Q: How does a nanobody grip a surface where water-loving carboxylates lie beside an exposed hydrophobic loop? That is the problem at this site on the 3-phenylpropionate/trans-cinnamate dioxygenase ferredoxin subunit from Bacillaceae.

The target sequence is: MEGYTCIDKVESFEDGDMDNYKVNGYDILLSCVSGDFYAVEAICTHEYAELADGDLEDYFVTCPLHFACFDVRDGSVKDPPATKSLQTFEVRVEDNLIWISNSPKEVRT

The starting nanobody is: QVQLQESGGGLVQAGGSLRLSCAASGRTDSIISKGWFRQAPGTEREFVAAIGPKTGYTYYADSVKGRFTISIDKAKNTVYLQMNSLKPEDTAVYYCAAIAKISERRSKLYWGQGTQVTVSS

Predicted structure:
């Protein structure tokens, strides 16, 4: 799939699972919620902390460093102390394979 | 499984100090972060401080910076919150929290039962 990188199989994930991947130089968190997949930046914005080590409840990931909460669907900040949203990436599922876009989604200012 | 037990709450006059403790038990080697939250009546629970037990990084809410200090005793699996220069606005139930790995692709947020801190003016 042009413009995308294959990272894993759908069958490798259960709902509530998260894992880290590297795609075209980006560090990506993949999350599985209700059978759907969402891709955001893997590193919390102020300090090195892998969001894959956080708690995922519904669509909300809690950062393990400072307990900030983000919506994995659009990267938006749910609660302080975080103030900066996460970049997001397109996810496609084809033939039981998970593909992530090589570049983040365009952010509308 | 991780269990968290807070202690050290109580009544103190404004300007005073308290030290809270949170002892962790169970699969404590899977803990990747520990922190403190608080909740006053009629408010949402708010973040106070966090520490990474392996990295040593600390993080504080703006409202407590310079007054509160989080620290850890790895040998006792215990995190502390030293609260100095206490104000009536610090009155709340204080909750210990931990994030721990439960499988390769999943972590879980655990809570203690809470300890009451009351600061009288």
């Amino acid at each position: 799939m042009e413009g995308y990188t294959c990272i894993d199989k759908v069958e490798s994930f259960e709902d509530g699972d998260m894992d880290n991947y590297k795609v075209n130089g980006y560090d990506i968190l993949l999350s599985c919620v209700s059978g759907d997949f969402y891709a955001v930046e893997a590193i919390c914005t102020h300090e090195y902390a892998e969001l894959a080590d956080g708690d995922l409840e519904d669509y909300f990931v809690t950062c393990p460093l400072h307990f900030a909460c983000f919506d994995v669907r659009d990267g938006s900040v749910k609660d302080p102390p975080a103030t900066k949203s996460l970049q997001t990436f397109e996810v496609r599922v084809e033939d039981n394979l998970i593909w992530i876009s090589n570049s983040p989604k365009e952010v509308r200012t | 499984q991780v269990q968290l037990q807070e202690s050290g709450g109580g009544l103190v006059q404004a300007g005073g100090s308290l030290r809270l403790s949170c002892a962790a038990s169970g699969r404590t080697d899977s803990i990747i972060s520990k922190g403190w939250f608080r909740q006053a009546p009629g408010t949402e629970r708010e973040f106070v401080a966090a520490i990474g037990p392996k990295t040593g990084y600390t993080y504080y809410a703006d409202s407590v910076k310079g007054r509160f200090t989080i620290s850890i005793d790895k040998a006792k699996n215990t995190v502390y919150l030293q609260m100095n220069s206490l104000k009536p606005e610090d009155t709340a139930v204080y909750y210990c929290a931990a994030i721990a790995k439960i499988s390769e692709r999943r972590s879980k947020l655990y809570w203690g039962q809470g300890t009451q801190v009351t600061v009288s003016s």

A: Burying nonpolar surface generally pays, but polar groups stripped of water need new partners. All effects on binding here are estimated from computed structures, with no experimental test. Numbering runs sequentially along each chain, without an antibody scheme, and each mutant is built on and compared with the incumbent, the best design so far.

Q: What does G52L/S103R do? Neither Gly52 in CDR2 nor Ser103 in CDR3 steadily touches the target.

A: It comes out far ahead in the prediction and becomes the incumbent. Leu52 rests against target Leu65, while Arg103 forms salt bridges with target Glu14 and Asp17 and hydrogen-bonds to the Asp15 backbone. Either mutation could explain the gain.

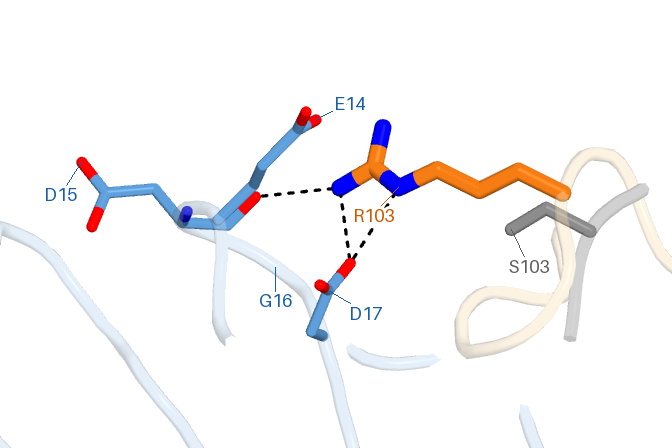
S103R, with the old side chain gray, the new one orange, and target Glu14, Asp15 and Asp17 blue. Throughout, dashed lines are the polar contacts of just the one model drawn; a bond that most other predictions lack is treated as absent in the text.

Q: Binder Arg105 pairs with target Asp8 and Asp19 and bonds to the Ser12 and Met18 backbones. What about R105N?

A: This is a far poorer predicted binder. Asn105 keeps the main-chain bond to Met18 but loses the salt bridges and the Ser12 bond, probably for want of charge and reach.

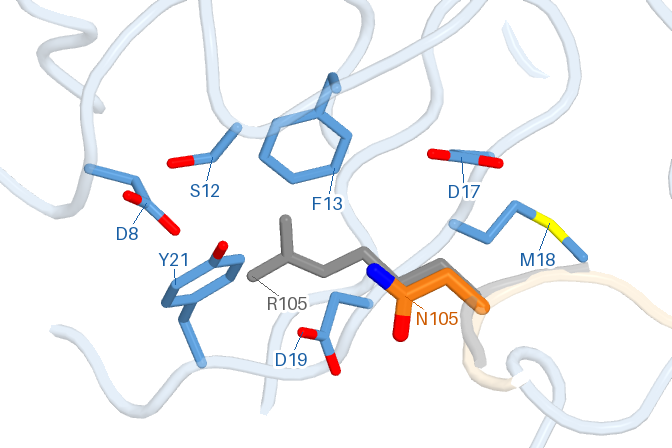
R105N near target Asp8, Ser12 and Asp19.

Q: And A50I, where the CDR2 alanine sits against target Leu65 and Phe67?

A: It is computed to be strongly unfavorable. Ile50 touches the same pair, but binder Phe47 loses Phe67 and binder Tyr59 loses Leu65, suggesting that the bulk displaces its neighbors.

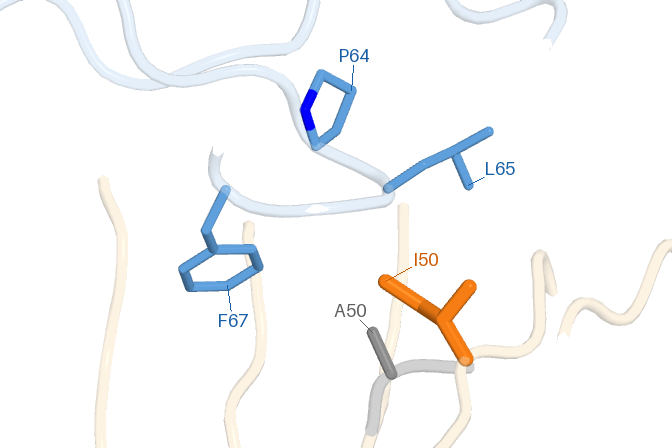
A50I beside target Leu65 and Phe67.

Q: R105F/K108N replaces the arginine at target Asp8 and Asp19, plus a CDR3 lysine paired with target Glu57. How does it fare?

A: It falls far behind in the prediction. Phe105 lies against target Asp17 and Asp19, and Asn108 only grazes Asp55. The lost salt bridges are the likely cost.

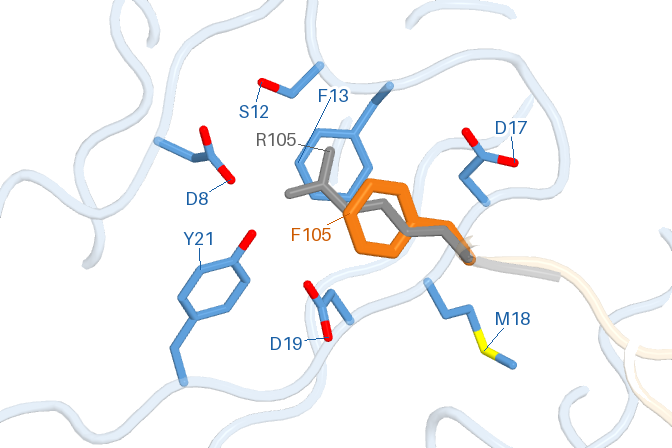
R105F among target Asp8, Asp17 and Asp19.

Q: What of Y57L/R103T? Tyr57 in CDR2 touches target Leu65, and Arg103 bridges target Glu14 and Asp17.

A: The mutant is inferior by the score. Leu57 still meets Leu65, but Thr103 hardly reaches Asp17. Losing the arginine's pairings may hurt, even though binder Arg106 takes over Asp17.

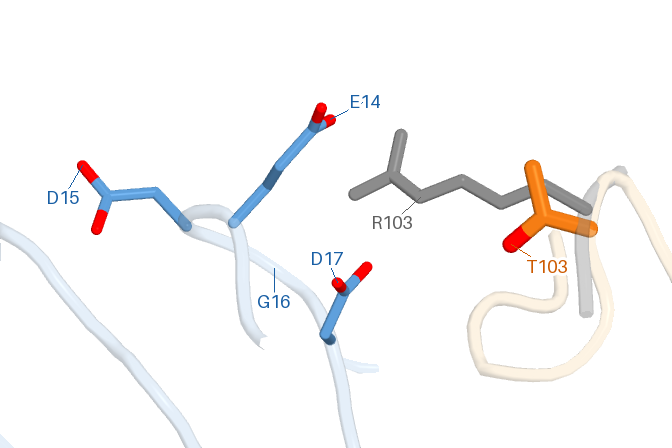
R103T near target Glu14 and Asp17.

Q: Ile32 in CDR1 contacts target Asp53, and Ile99 in CDR3 covers target Gly54, Pro64 and Phe67. What happens with I32Q/I99A?

A: The pair is computed to be unfavorable. Both new residues make only glancing contact, so reduced packing is a plausible cause, with neither singled out.

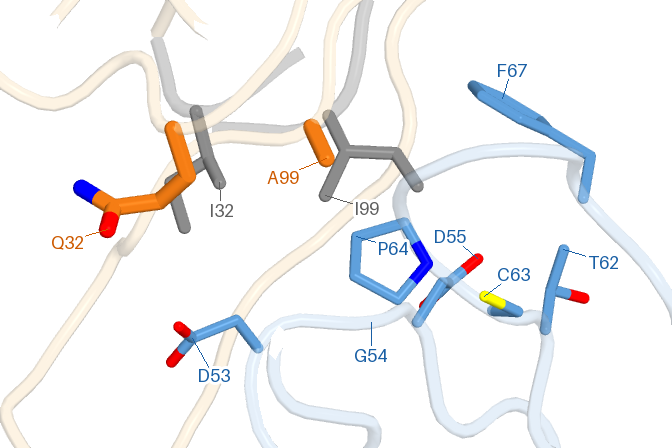
I32Q/I99A with target Asp53, Pro64 and Phe67.

Q: How about S33I, at a CDR1 serine that hydrogen-bonds to the backbone of target Pro64?

A: That gives a poorer predicted binder. Ile33 leans on target Leu65 instead, which apparently cannot repay the lost bond and the shifted aromatic contacts nearby.

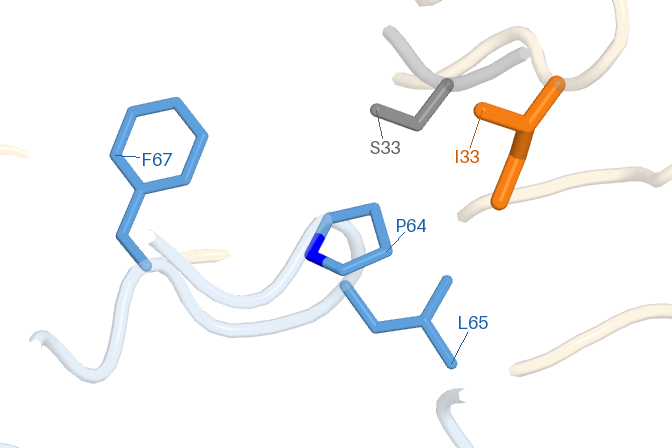
S33I beside target Pro64 and Leu65.

Q: And S33A/R103L, changing the partners of target Pro64 and of target Glu14 and Asp17?

A: By the score, it is greatly inferior. Ala33 touches Pro64 without the hydrogen bond, and Leu103 finds no lasting contact. Both polar losses may contribute.

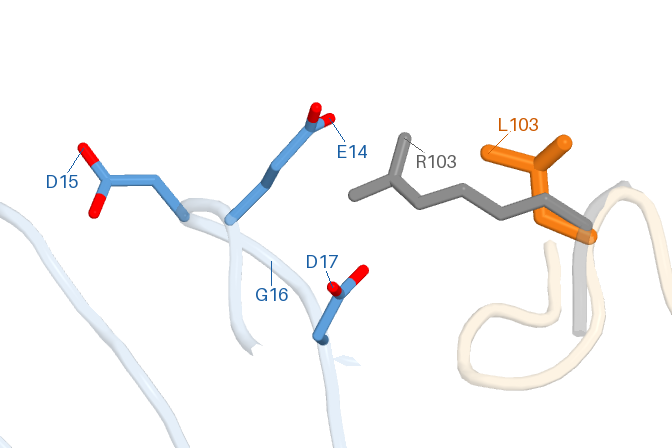
R103L near target Glu14 and Asp17.

Q: S33T/Y57V alters the serine at target Pro64 and the tyrosine at target Leu65. What follows?

A: It comes out behind in the prediction. Thr33 preserves the hydrogen bond, whereas Val57 loses touch with the target. That casts suspicion on valine, although threonine's extra methyl could also matter.

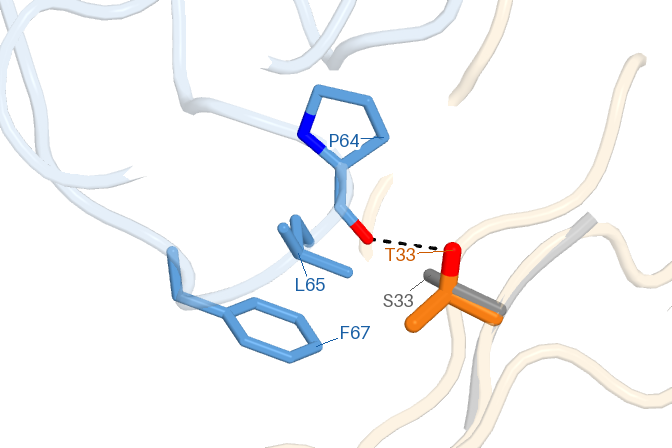
S33T beside target Pro64 and Leu65.

Q: What about R105T/L109P? Arg105 engages target Asp8 and Asp19, and Leu109, also in CDR3, lies against target Asp55.

A: It is a far poorer predicted binder. No reliable bound arrangement emerges, so contacts cannot explain it. Lost charge and a proline-constrained backbone are both possible causes.

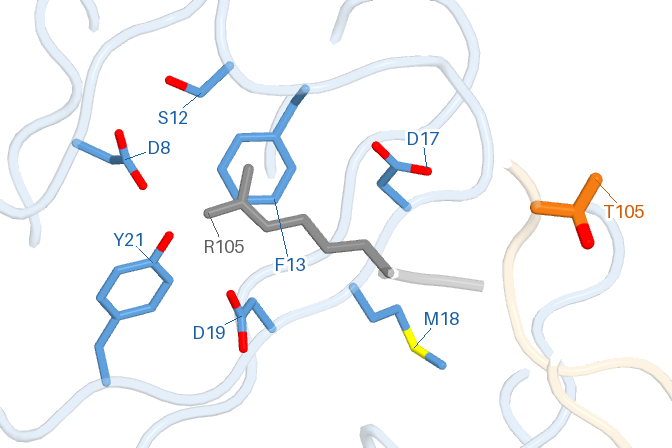
R105T laid onto the incumbent's pose, near target Asp8 and Asp19.

Q: How does K108Y do, given the lysine's salt bridge to target Glu57?

A: It comes out about level in the prediction, and the incumbent stays. Tyr108 merely brushes target Asp55, so that salt bridge seems dispensable.

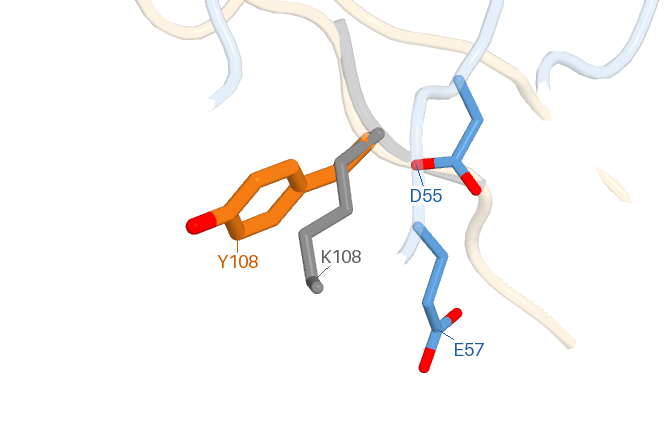
K108Y with target Asp55 and Glu57.

Q: And I99R/S107L? Ile99 covers target Gly54, Pro64 and Phe67, while Ser107 in CDR3 bonds to the target's Asp53 backbone.

A: This is computed to be highly unfavorable. The binder's placement is too uncertain to read contacts from. A charge beside the hydrophobic patch might hurt, as might removing the hydroxyl.

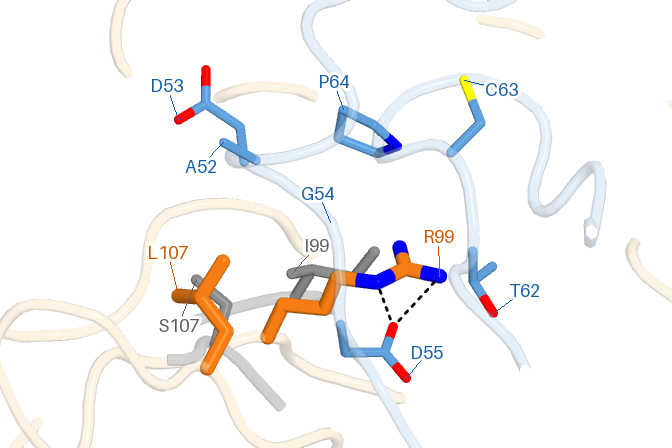
I99R/S107L near target Asp53, Gly54 and Pro64.

Q: In CDR2, Ile51 has no steady target contact, and Tyr59 touches target Leu65 and His66. What does I51T/Y59H give?

A: It gives a better predicted binder, and both mutations carry forward. His59 keeps the same partners, Thr51 skims Leu65, and binder Arg106 gains a bond to the target's Leu56 backbone. These small changes do not clearly explain the gain.

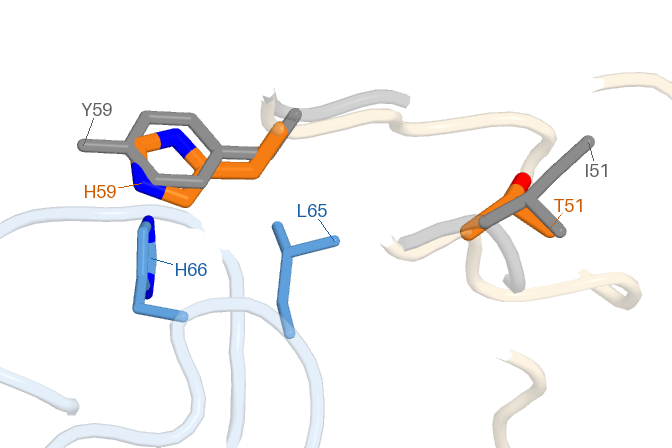
I51T/Y59H beside target Leu65 and His66.

Q: Binder Tyr57 now rests on target Tyr48, and binder Lys108 just grazes target Asp55. What about Y57L/K108Y?

A: The prediction puts it behind. Leu57 gives up Tyr48 and scarcely meets target Leu65, Tyr108 remains marginal, and binder Leu109 loses its backbone bond to Asp55. Since K108Y alone is neutral on the previous incumbent, Y57L is the likelier cause.

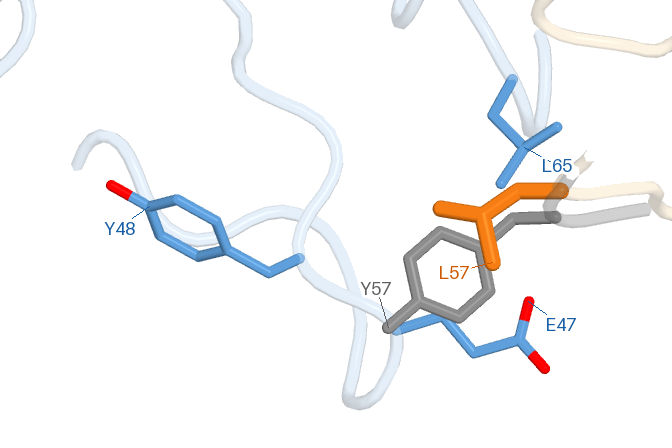
Y57L with target Tyr48 and Leu65.

Q: L52G restores the starting glycine where leucine contacts target Pro64 and Leu65. What is the effect?

A: The mutant is far inferior by the score. Gly52 makes no stable contact, and binder His59 also loses Leu65. This isolates a contribution from Leu52, probably through covering nonpolar surface.

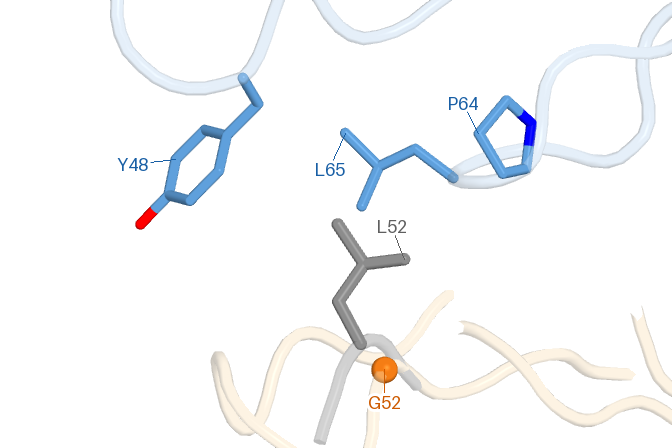
L52G beside target Pro64 and Leu65.

Q: And R105A, at the arginine joining target Asp8, Ser12 and Asp19?

A: It lands far behind in the prediction. Like asparagine, alanine retains the main-chain bond to target Met18 and contact with Asp17, which suggests that the value lies in arginine's long, charged side chain.

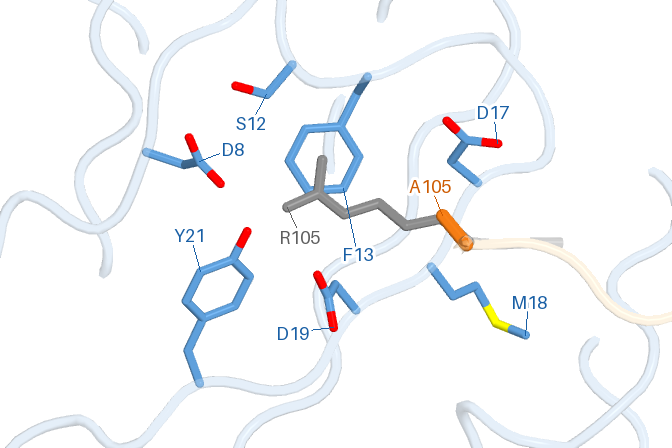
R105A near target Asp8, Met18 and Asp19.

Q: I99L puts an isomer against target Gly54, Pro64 and Phe67. Does that register?

A: It is computed to be unfavorable. Leu99 trades Phe67 for target Asp55, binder Leu52 loses Pro64, and binder Leu109 loses its bond to Asp55. Shape seems to matter as well as hydrophobicity.

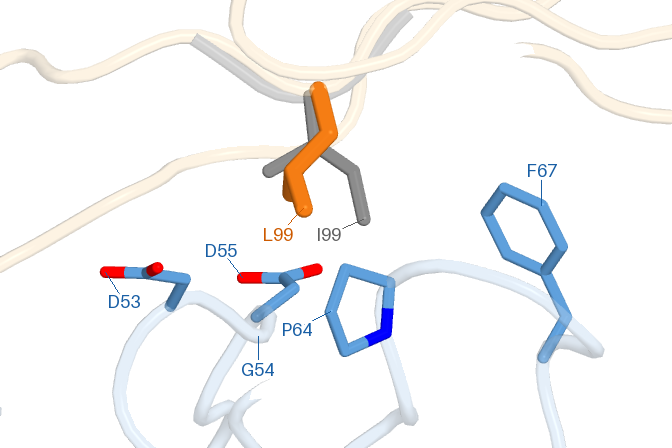
I99L with target Asp55, Pro64 and Phe67.

Q: What about S107N? The serine now only skims the target from Asp53 to Leu56.

A: This mutant is superior by the score and becomes the incumbent. Asn107 hydrogen-bonds to the backbone of target Ala52 and Gly54, though binder Arg106 loses its Leu56 bond. The longer amide probably reaches groups that serine cannot.

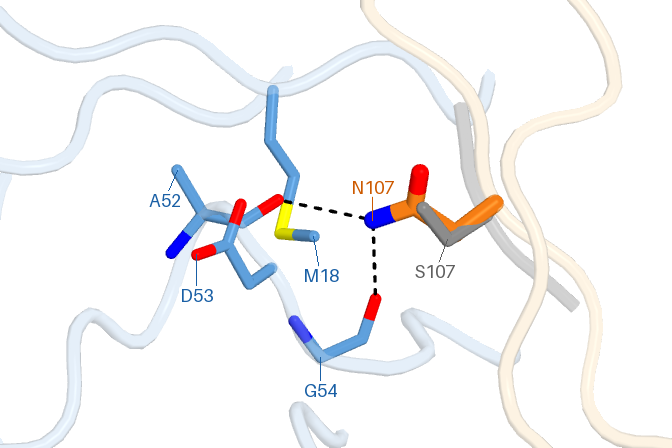
S107N beside target Ala52 and Gly54.

Q: Which design is best overall?

A: The one carrying I51T/G52L/Y59H/S103R/S107N comes out far ahead of the start in the prediction, with a confidently modeled interface.

Its sequence is: QVQLQESGGGLVQAGGSLRLSCAASGRTDSIISKGWFRQAPGTEREFVAATLPKTGYTHYADSVKGRFTISIDKAKNTVYLQMNSLKPEDTAVYYCAAIAKIRERRNKLYWGQGTQVTVSS

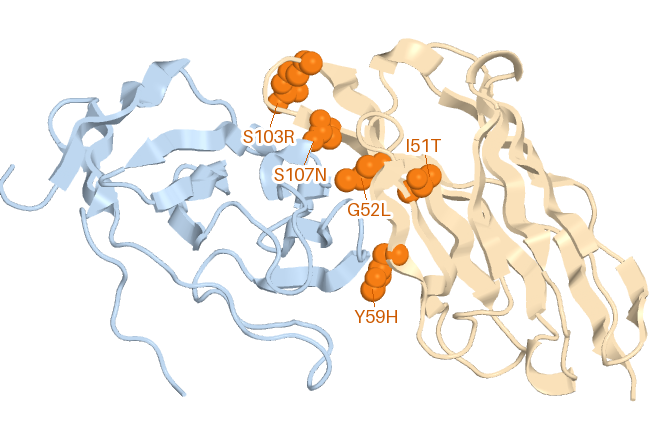
The final complex, with the target pale blue, the binder pale orange and the side chains that differ from the start as orange spheres.

Q: So what does this target want from a binder?

A: At the acidic patch, the predictions favor long, positive side chains: Arg105 for target Asp8 and Asp19, and probably Arg103, never changed alone, for target Glu14 and Asp17. Around target Pro64, Leu65 and Phe67, they favor fitted nonpolar packing from the binder's Leu52, Ile99 and small Ala50, alongside framework Phe37 and Phe47. Exposed target backbone suits compact hydrogen-bonding partners such as Ser33 and Asn107, and binder Tyr57 seems worth keeping.

They disfavor replacing Arg105, crowding position 50, stripping position 52 to glycine, reshaping Ile99 or putting a bulky hydrophobe at position 33. Salt bridges also differ in predicted worth, since Lys108 gives up its own at no evident cost.